Side-chain changes in a minibinder against a cupin domain

The target is a cupin type-2 domain-containing protein from the TACK group.

Target sequence: MQVSKGPDPATVASNVYTLLMENDRVRVFDVHFKPGATAKMHWHPDHLGYVLKGGKLELTMKDGTINKLEVSTGKTFFLESQTHEAVNTGKTDVHLIVTELKR

Starting binder sequence: MKKMKEVTLEFLGVDEPIVYEAENEKALELAKEIVADYNKIFKKSKAKKKKFSKLAKPLAHQAIMLADMGELSAEEIAELAEEIVKNQ

The predicted pose of the binder on its target:
Amino acid sequence: MQVSKGPDPATVASNVYTLLMENDRVRVFDVHFKPGATAKMHWHPDHLGYVLKGGKLELTMKDGTINKLEVSTGKTFFLESQTHEAVNTGKTDVHLIVTELKR
Amino acid sequence: MKKMKEVTLEFLGVDEPIVYEAENEKALELAKEIVADYNKIFKKSKAKKKKFSKLAKPLAHQAIMLADMGELSAEEIAELAEEIVKNQ
């Protein structure tokens, strides 16, 4: 059983995160950032993304570290568990499918 | 120079083949098994084939990465696709 270690994006960032499916192994989200949209500080377990529409995201980590990311359409990535705020700093939509792993 | 091996994966309900590249032969073989298992489940899902294709490409790419990492079986990934179609 996975124990949550911070705010749930389905609750605190529902303007960006829409839960598509959940079972005992994963949660799958539609993640849609309009330009300037902010997903407030939230926690993920280990998770993957597939980029439907790329762009520029800025992650602010729980410790204040800022990571500037450019995500490319058609790419898949894996990130370890982390707590961050995310902002679309670009001028176009950013759209992803995110899968959180319950492990 | 970095040597990459390539397999073309044809998921039923996905408009274009997915090219999967890896250096690891075991990952390529697992990717083929994922396609076979996905297609088996897709054939059973008669009424929802177009809904499968909405998310098939994202899930396929994630499934291949998860399989390469040793996290999920192709059957579990196909179950995820089926659940997503049900919630459309």

All structures and binding effects described here are computed predictions, and none is measured experimentally.

The first candidate changes the binder by Met65→Gln + Ile84→Val and is predicted to bind about as tightly as the start, which remains the baseline. Met65, on helix 2, lies against the target's Leu48, Thr76, Phe77 and Phe78, whereas glutamine reaches only Leu48. On helix 3, valine preserves the isoleucine's contacts with target Met21 and Val28.

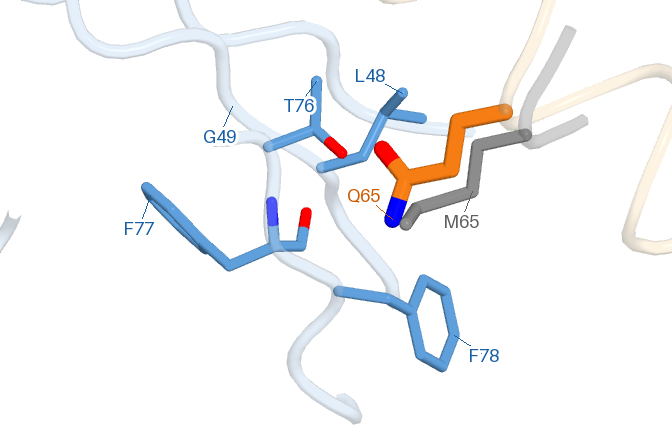
Met65→Gln, with the old side chain gray, the new one orange, and target residues including Leu48, Thr76 and Phe78 blue. Only one of the repeated predictions is pictured each time, with dashes for its possible hydrogen bonds; some don't hold up in repeat predictions, and the text doesn't count them.

With Pro58→Lys + His61→Val, predicted affinity falls. Both original helix 2 residues rest on the target's Tyr50, and the proline also meets Ile97. The candidate cannot be placed reliably on the target; losing compact rings against the tyrosine is a plausible cause.

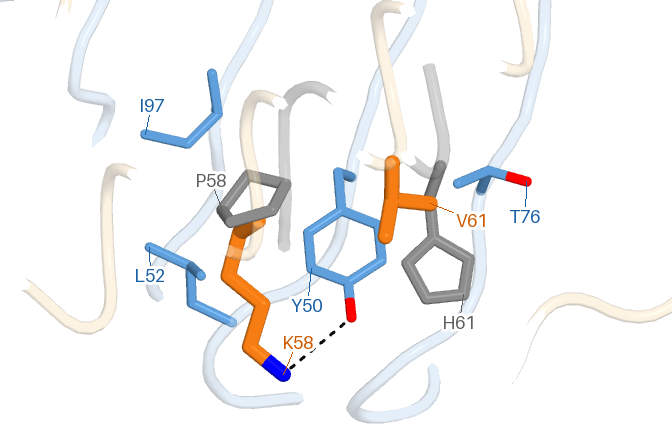
Pro58→Lys + His61→Val beside target Tyr50, Leu52, Thr76 and Ile97.

Gln62→Leu + Glu83→Tyr is predicted to bind more weakly, with no dependable bound arrangement. Gln62, on helix 2, lies against target Leu48 and Tyr50 while hydrogen bonding to Thr99 and the Ile97 backbone. Leucine cannot supply those bonds, which probably matters more than replacing Glu83, a helix 3 residue that only grazes target Met21.

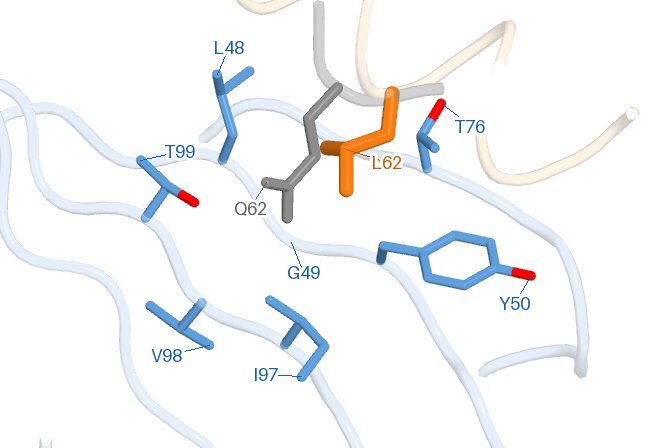
Gln62→Leu among target Leu48, Tyr50, Ile97 and Thr99.

For Gln62→Val + Asn87→Ala, predicted affinity also falls, and the binder's position is uncertain. Asn87 merely brushes target Leu20 and Met21, so suspicion again rests on position 62, where valine is shorter and lacks the amide.

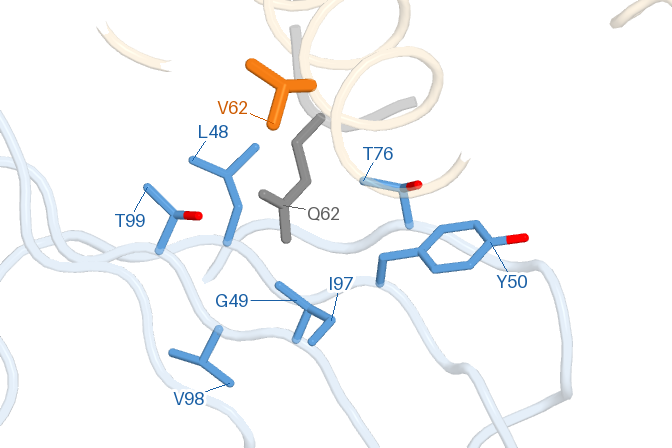
Gln62→Val, overlaid on the baseline pose, near target Leu48, Tyr50, Ile97 and Thr99.

Met65→Arg + Leu72→Phe leaves predicted affinity essentially level and is not kept. Arginine retains target Leu48 and Phe77, gives up Phe78 and hydrogen bonds to Thr76. Loop residue 72 trades a glancing contact with target Arg25 for packing against Leu101. Position 65 appears tolerant of long polar side chains.

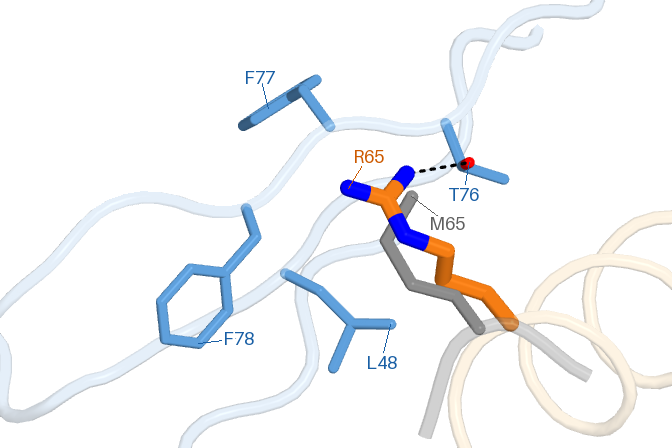
Met65→Arg beside target Leu48, Thr76, Phe77 and Phe78.

Met69→Phe + Glu83→His is expected to bind more weakly. Met69, on helix 2, leans against target Phe78, and a rigid ring may fit there less easily than flexible methionine. Without a reliable complex, a cost from the histidine cannot be excluded.

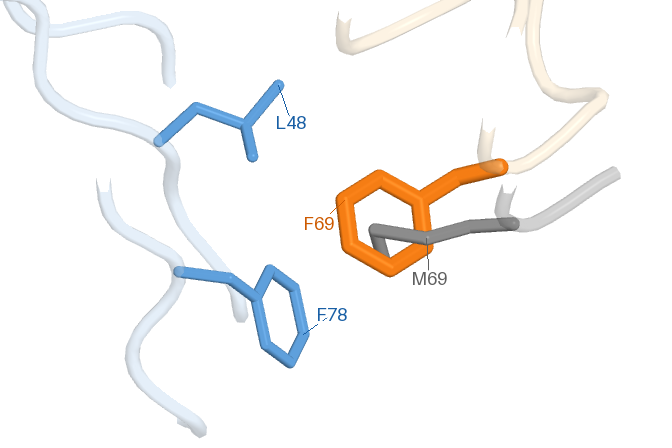
Met69→Phe near target Leu48 and Phe78.

With Leu12→Pro + Ala74→Lys, predicted affinity rises, and this becomes the baseline. Neither loop position 12 nor helix 3 position 74 touches the target consistently, before or after. Elsewhere, binder Glu83 gains contact with target Asn23, and binder Ile84 loses target Val28. These shifts do not clearly explain the gain.

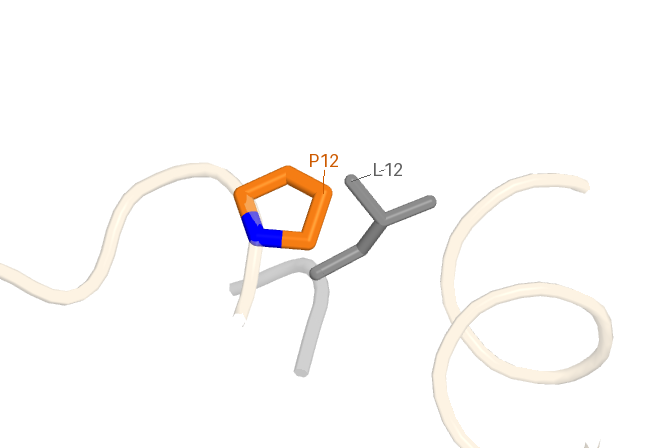
Leu12→Pro, with the old binder overlaid on the new pose and no target residue near enough to draw.

Met69→Leu + Leu80→Ser is predicted to bind much more weakly and finds no convincing placement. In the baseline, Met69 meets target Phe78, and Leu80, on helix 3, meets target Val26. Disturbing both hydrophobic contacts may be too costly, but their shares cannot be separated.

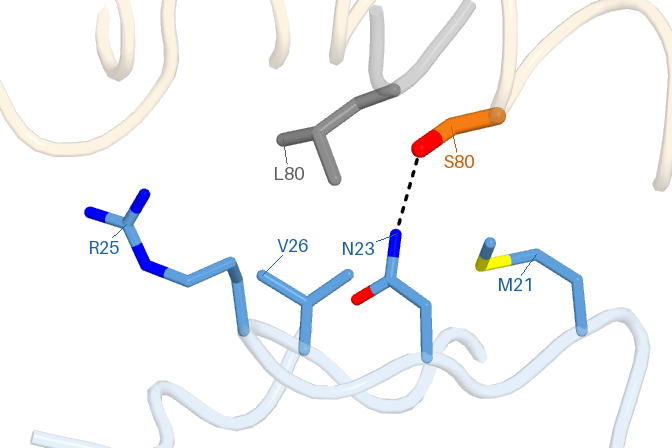
Leu80→Ser near target Met21, Asn23, Arg25 and Val26.

Ala63→Gly + Leu80→Ser + Ile84→Leu is predicted to bind more tightly and becomes the baseline. Ser80 exchanges packing against target Val26 for a hydrogen bond to Asn23, while Leu84 reaches target Leu20 as well as Met21. Position 63 stays out of steady contact. Binder His61 gains a hydrogen bond to target Thr76, and binder Glu71 now touches target Leu101 and bonds through its backbone to Arg25. The same serine appears in the previous candidate, so its value may depend on the accompanying changes.

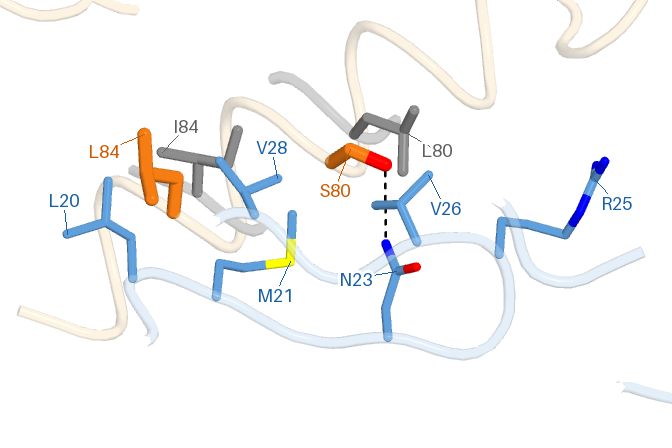
Leu80→Ser + Ile84→Leu beside target Leu20, Met21, Asn23 and Val26.

With Pro58→Trp + Leu72→Asp, predicted affinity falls steeply, and no trustworthy complex emerges. Pro58 nestles among target Tyr50, Leu52 and Ile97, where tryptophan probably fits poorly. Aspartate also replaces a leucine that lies along target Arg25, and any charge attraction seems insufficient to compensate.

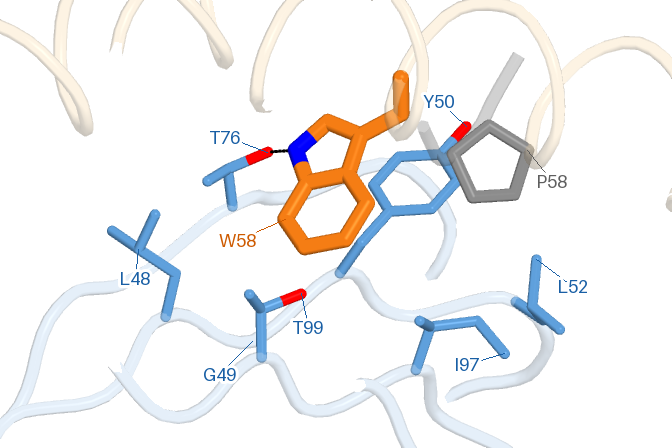
Pro58→Trp among target Tyr50, Leu52 and Ile97.

Pro58→Tyr + His61→Lys is likewise expected to bind far more weakly. The bound geometry is unresolved, but the changes remove both the proline's fit and the histidine ring that touches target Tyr50 and hydrogen bonds to Thr76. Flexible lysine may be a poor substitute for that ring.

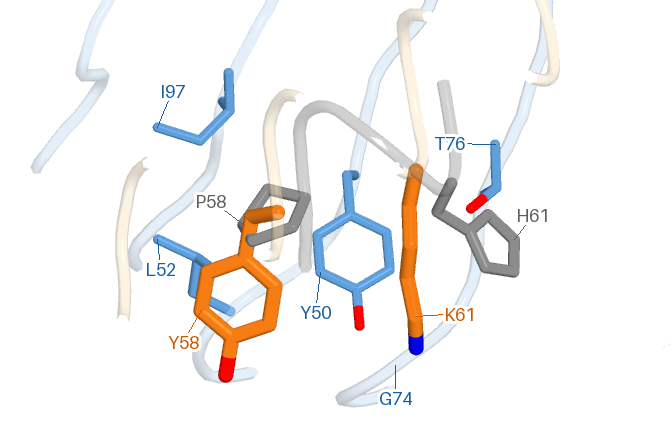
Pro58→Tyr + His61→Lys near target Tyr50, Leu52, Thr76 and Ile97.

With Ile18→Leu + Glu71→Trp, predicted affinity rises sharply, and both changes enter the baseline. Loop residue 71 gives up its salt bridge to target Arg103 and packs against that arginine instead, keeping its Leu101 contact and its backbone hydrogen bond to Arg25. A broad indole suits both leucine and arginine neighbours. Binder Leu59 also gains contact with target Ile97. Tryptophan is the likelier contributor, since strand residue 18 has no lasting target contact in either form, but neither change is tested alone.

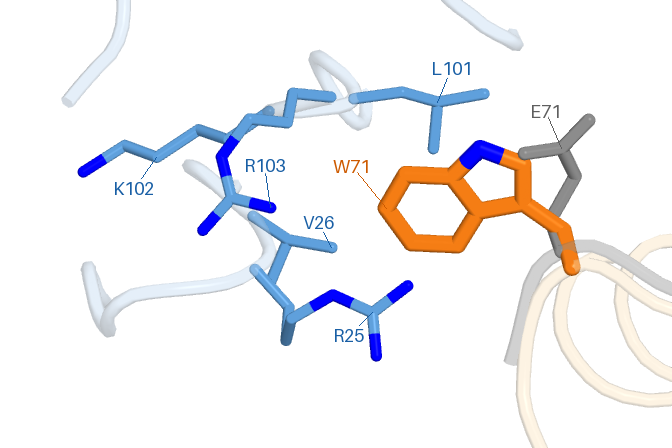
Glu71→Trp beside target Arg25, Leu101 and Arg103.

Gln62→Glu + Glu83→Asp is predicted to bind much more weakly. Glu62 keeps target Leu48, Tyr50 and Thr99, but its bond to the target backbone moves from Ile97 to Tyr50. Glutamate lacks the amide's hydrogen bond donor, and its charge may be costly in these hydrophobic surroundings. The shorter Asp83 holds target Asn23 but loses Met21, and binder Pro58 and Leu59 both lose target Ile97.

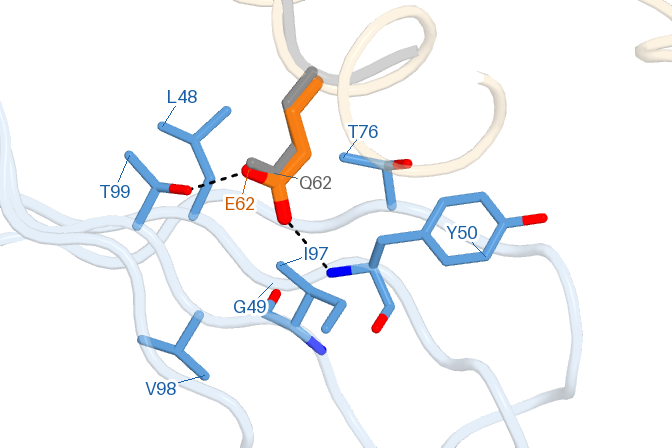
Gln62→Glu among target Leu48, Tyr50, Ile97 and Thr99.

For Pro58→Phe + His61→Val + Gln62→Phe, computed affinity falls a long way, with no credible docking arrangement. The new side chains cannot reproduce the hydrogen bonds to target Thr76, Thr99 and the Ile97 backbone. Added hydrophobic surface apparently does not replace that specific fit.

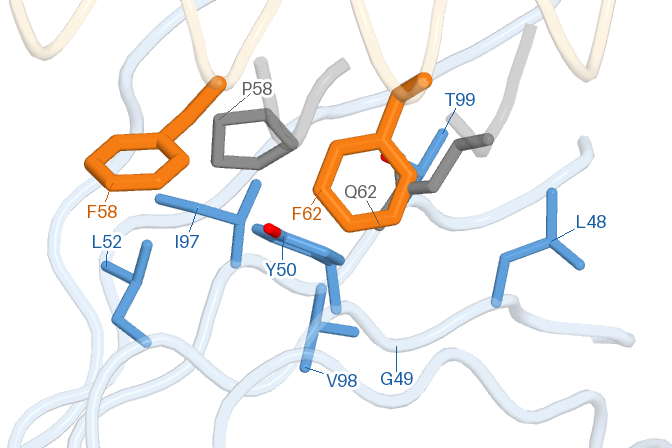
Pro58→Phe + Gln62→Phe near target Leu48, Tyr50, Ile97 and Thr99.

Pro12→Leu + Ser80→Leu + Asn87→Lys leaves predicted affinity about unchanged, so the baseline stands. Leu80 forfeits the hydrogen bond to target Asn23, Lys87 only skims target Met21, and residue 12 stays clear of the interface. Binder Leu84 loses target Leu20 and Met21, but other contacts may compensate: binder Glu21 forms a salt bridge with target Lys75, and binder Leu55 reaches target Leu20 and Ile97.

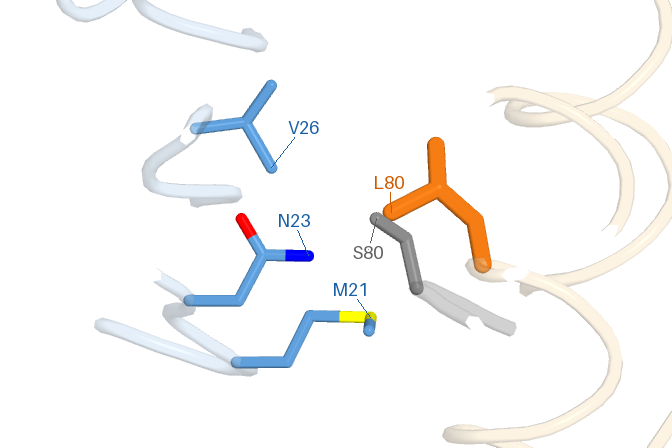
Ser80→Leu beside target Met21, Asn23 and Val26.

Pro58→Ala + Asn87→Lys is predicted to bind far more weakly. Alanine still touches target Tyr50 and Ile97, and lysine rests against Met21, so the local contacts explain little. Farther off, binder Leu59 loses target Ile97, and binder Trp71 loses its bond to target Arg25. Since Lys87 is tolerated in the previous candidate, proline's ring shape or backbone restraint probably matters.

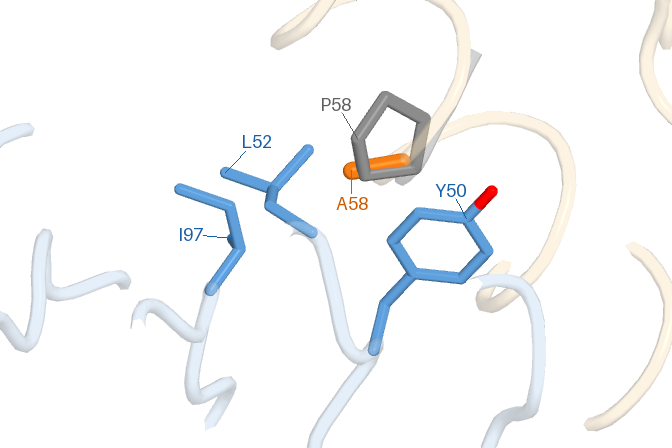
Pro58→Ala near target Tyr50, Leu52 and Ile97.

With Glu83→Asp + Gln88→Ala, predicted affinity falls sharply, and the baseline is retained. Asp83 still touches target Met21 and hydrogen bonds to Asn23, though it no longer packs against the latter. Alanine removes the terminal glutamine's bond to the target's Leu20 backbone, and binder Trp71 again loses its bond to target Arg25. Either shortening could be responsible.

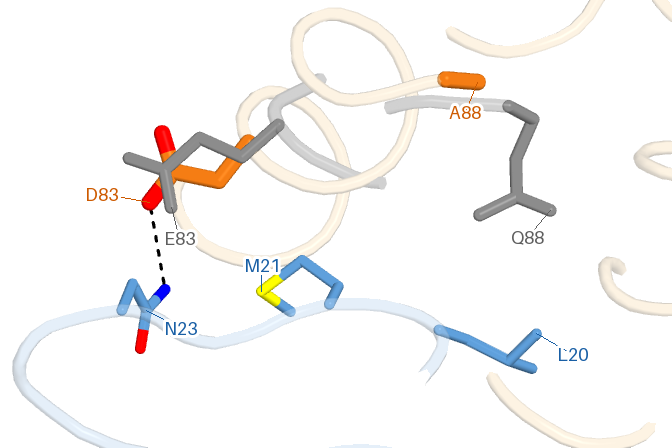
Glu83→Asp + Gln88→Ala beside target Leu20, Met21 and Asn23.

The best design carries Leu12→Pro + Ile18→Leu + Ala63→Gly + Glu71→Trp + Ala74→Lys + Leu80→Ser + Ile84→Leu. It is predicted to bind much more tightly than the start, with a confidently modelled interface.

Final binder sequence: MKKMKEVTLEFPGVDEPLVYEAENEKALELAKEIVADYNKIFKKSKAKKKKFSKLAKPLAHQGIMLADMGWLSKEEIAESAEELVKNQ

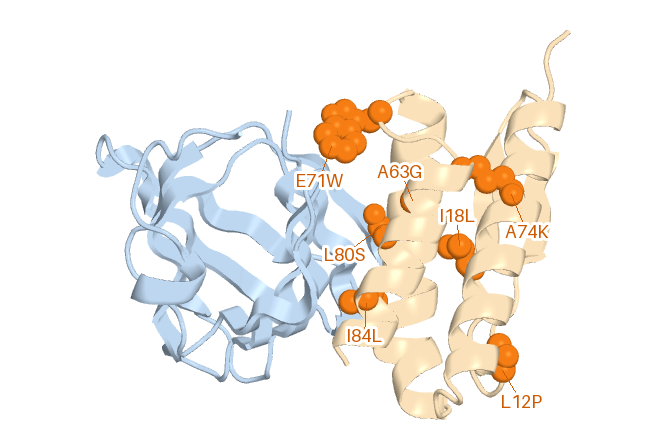
The whole final complex, with the target pale blue, the binder pale orange and side chains that differ from the start as orange spheres.

The predictions favor a binder whose helix 2 fits closely against the target's strands. That means proline at 58 against target Tyr50 and Ile97, histidine at 61 bonding to Thr76, and a neutral glutamine amide at 62 bonding to Thr99 and the Ile97 backbone. Binder Leu59, Leu66 and Met69 supply hydrophobic packing around them, while position 65 accepts glutamine or arginine in the combinations tried.

Beyond that helix, the favored design has a large aromatic residue at 71 against target Leu101 and Arg103, and leucine at 84 against target Leu20 and Met21. Binder Ser80 and Glu83 hydrogen bond to target Asn23, although leucine can also serve at 80, and binder Gln88 reaches the target's Leu20 backbone. The predictions argue against replacing Pro58 with anything tried, small or large, making position 62 hydrophobic or acidic, replacing His61 or Met69, and shortening Glu83 or Gln88. Every candidate combines changes, so these preferences are inferences, best supported at positions 58 and 62.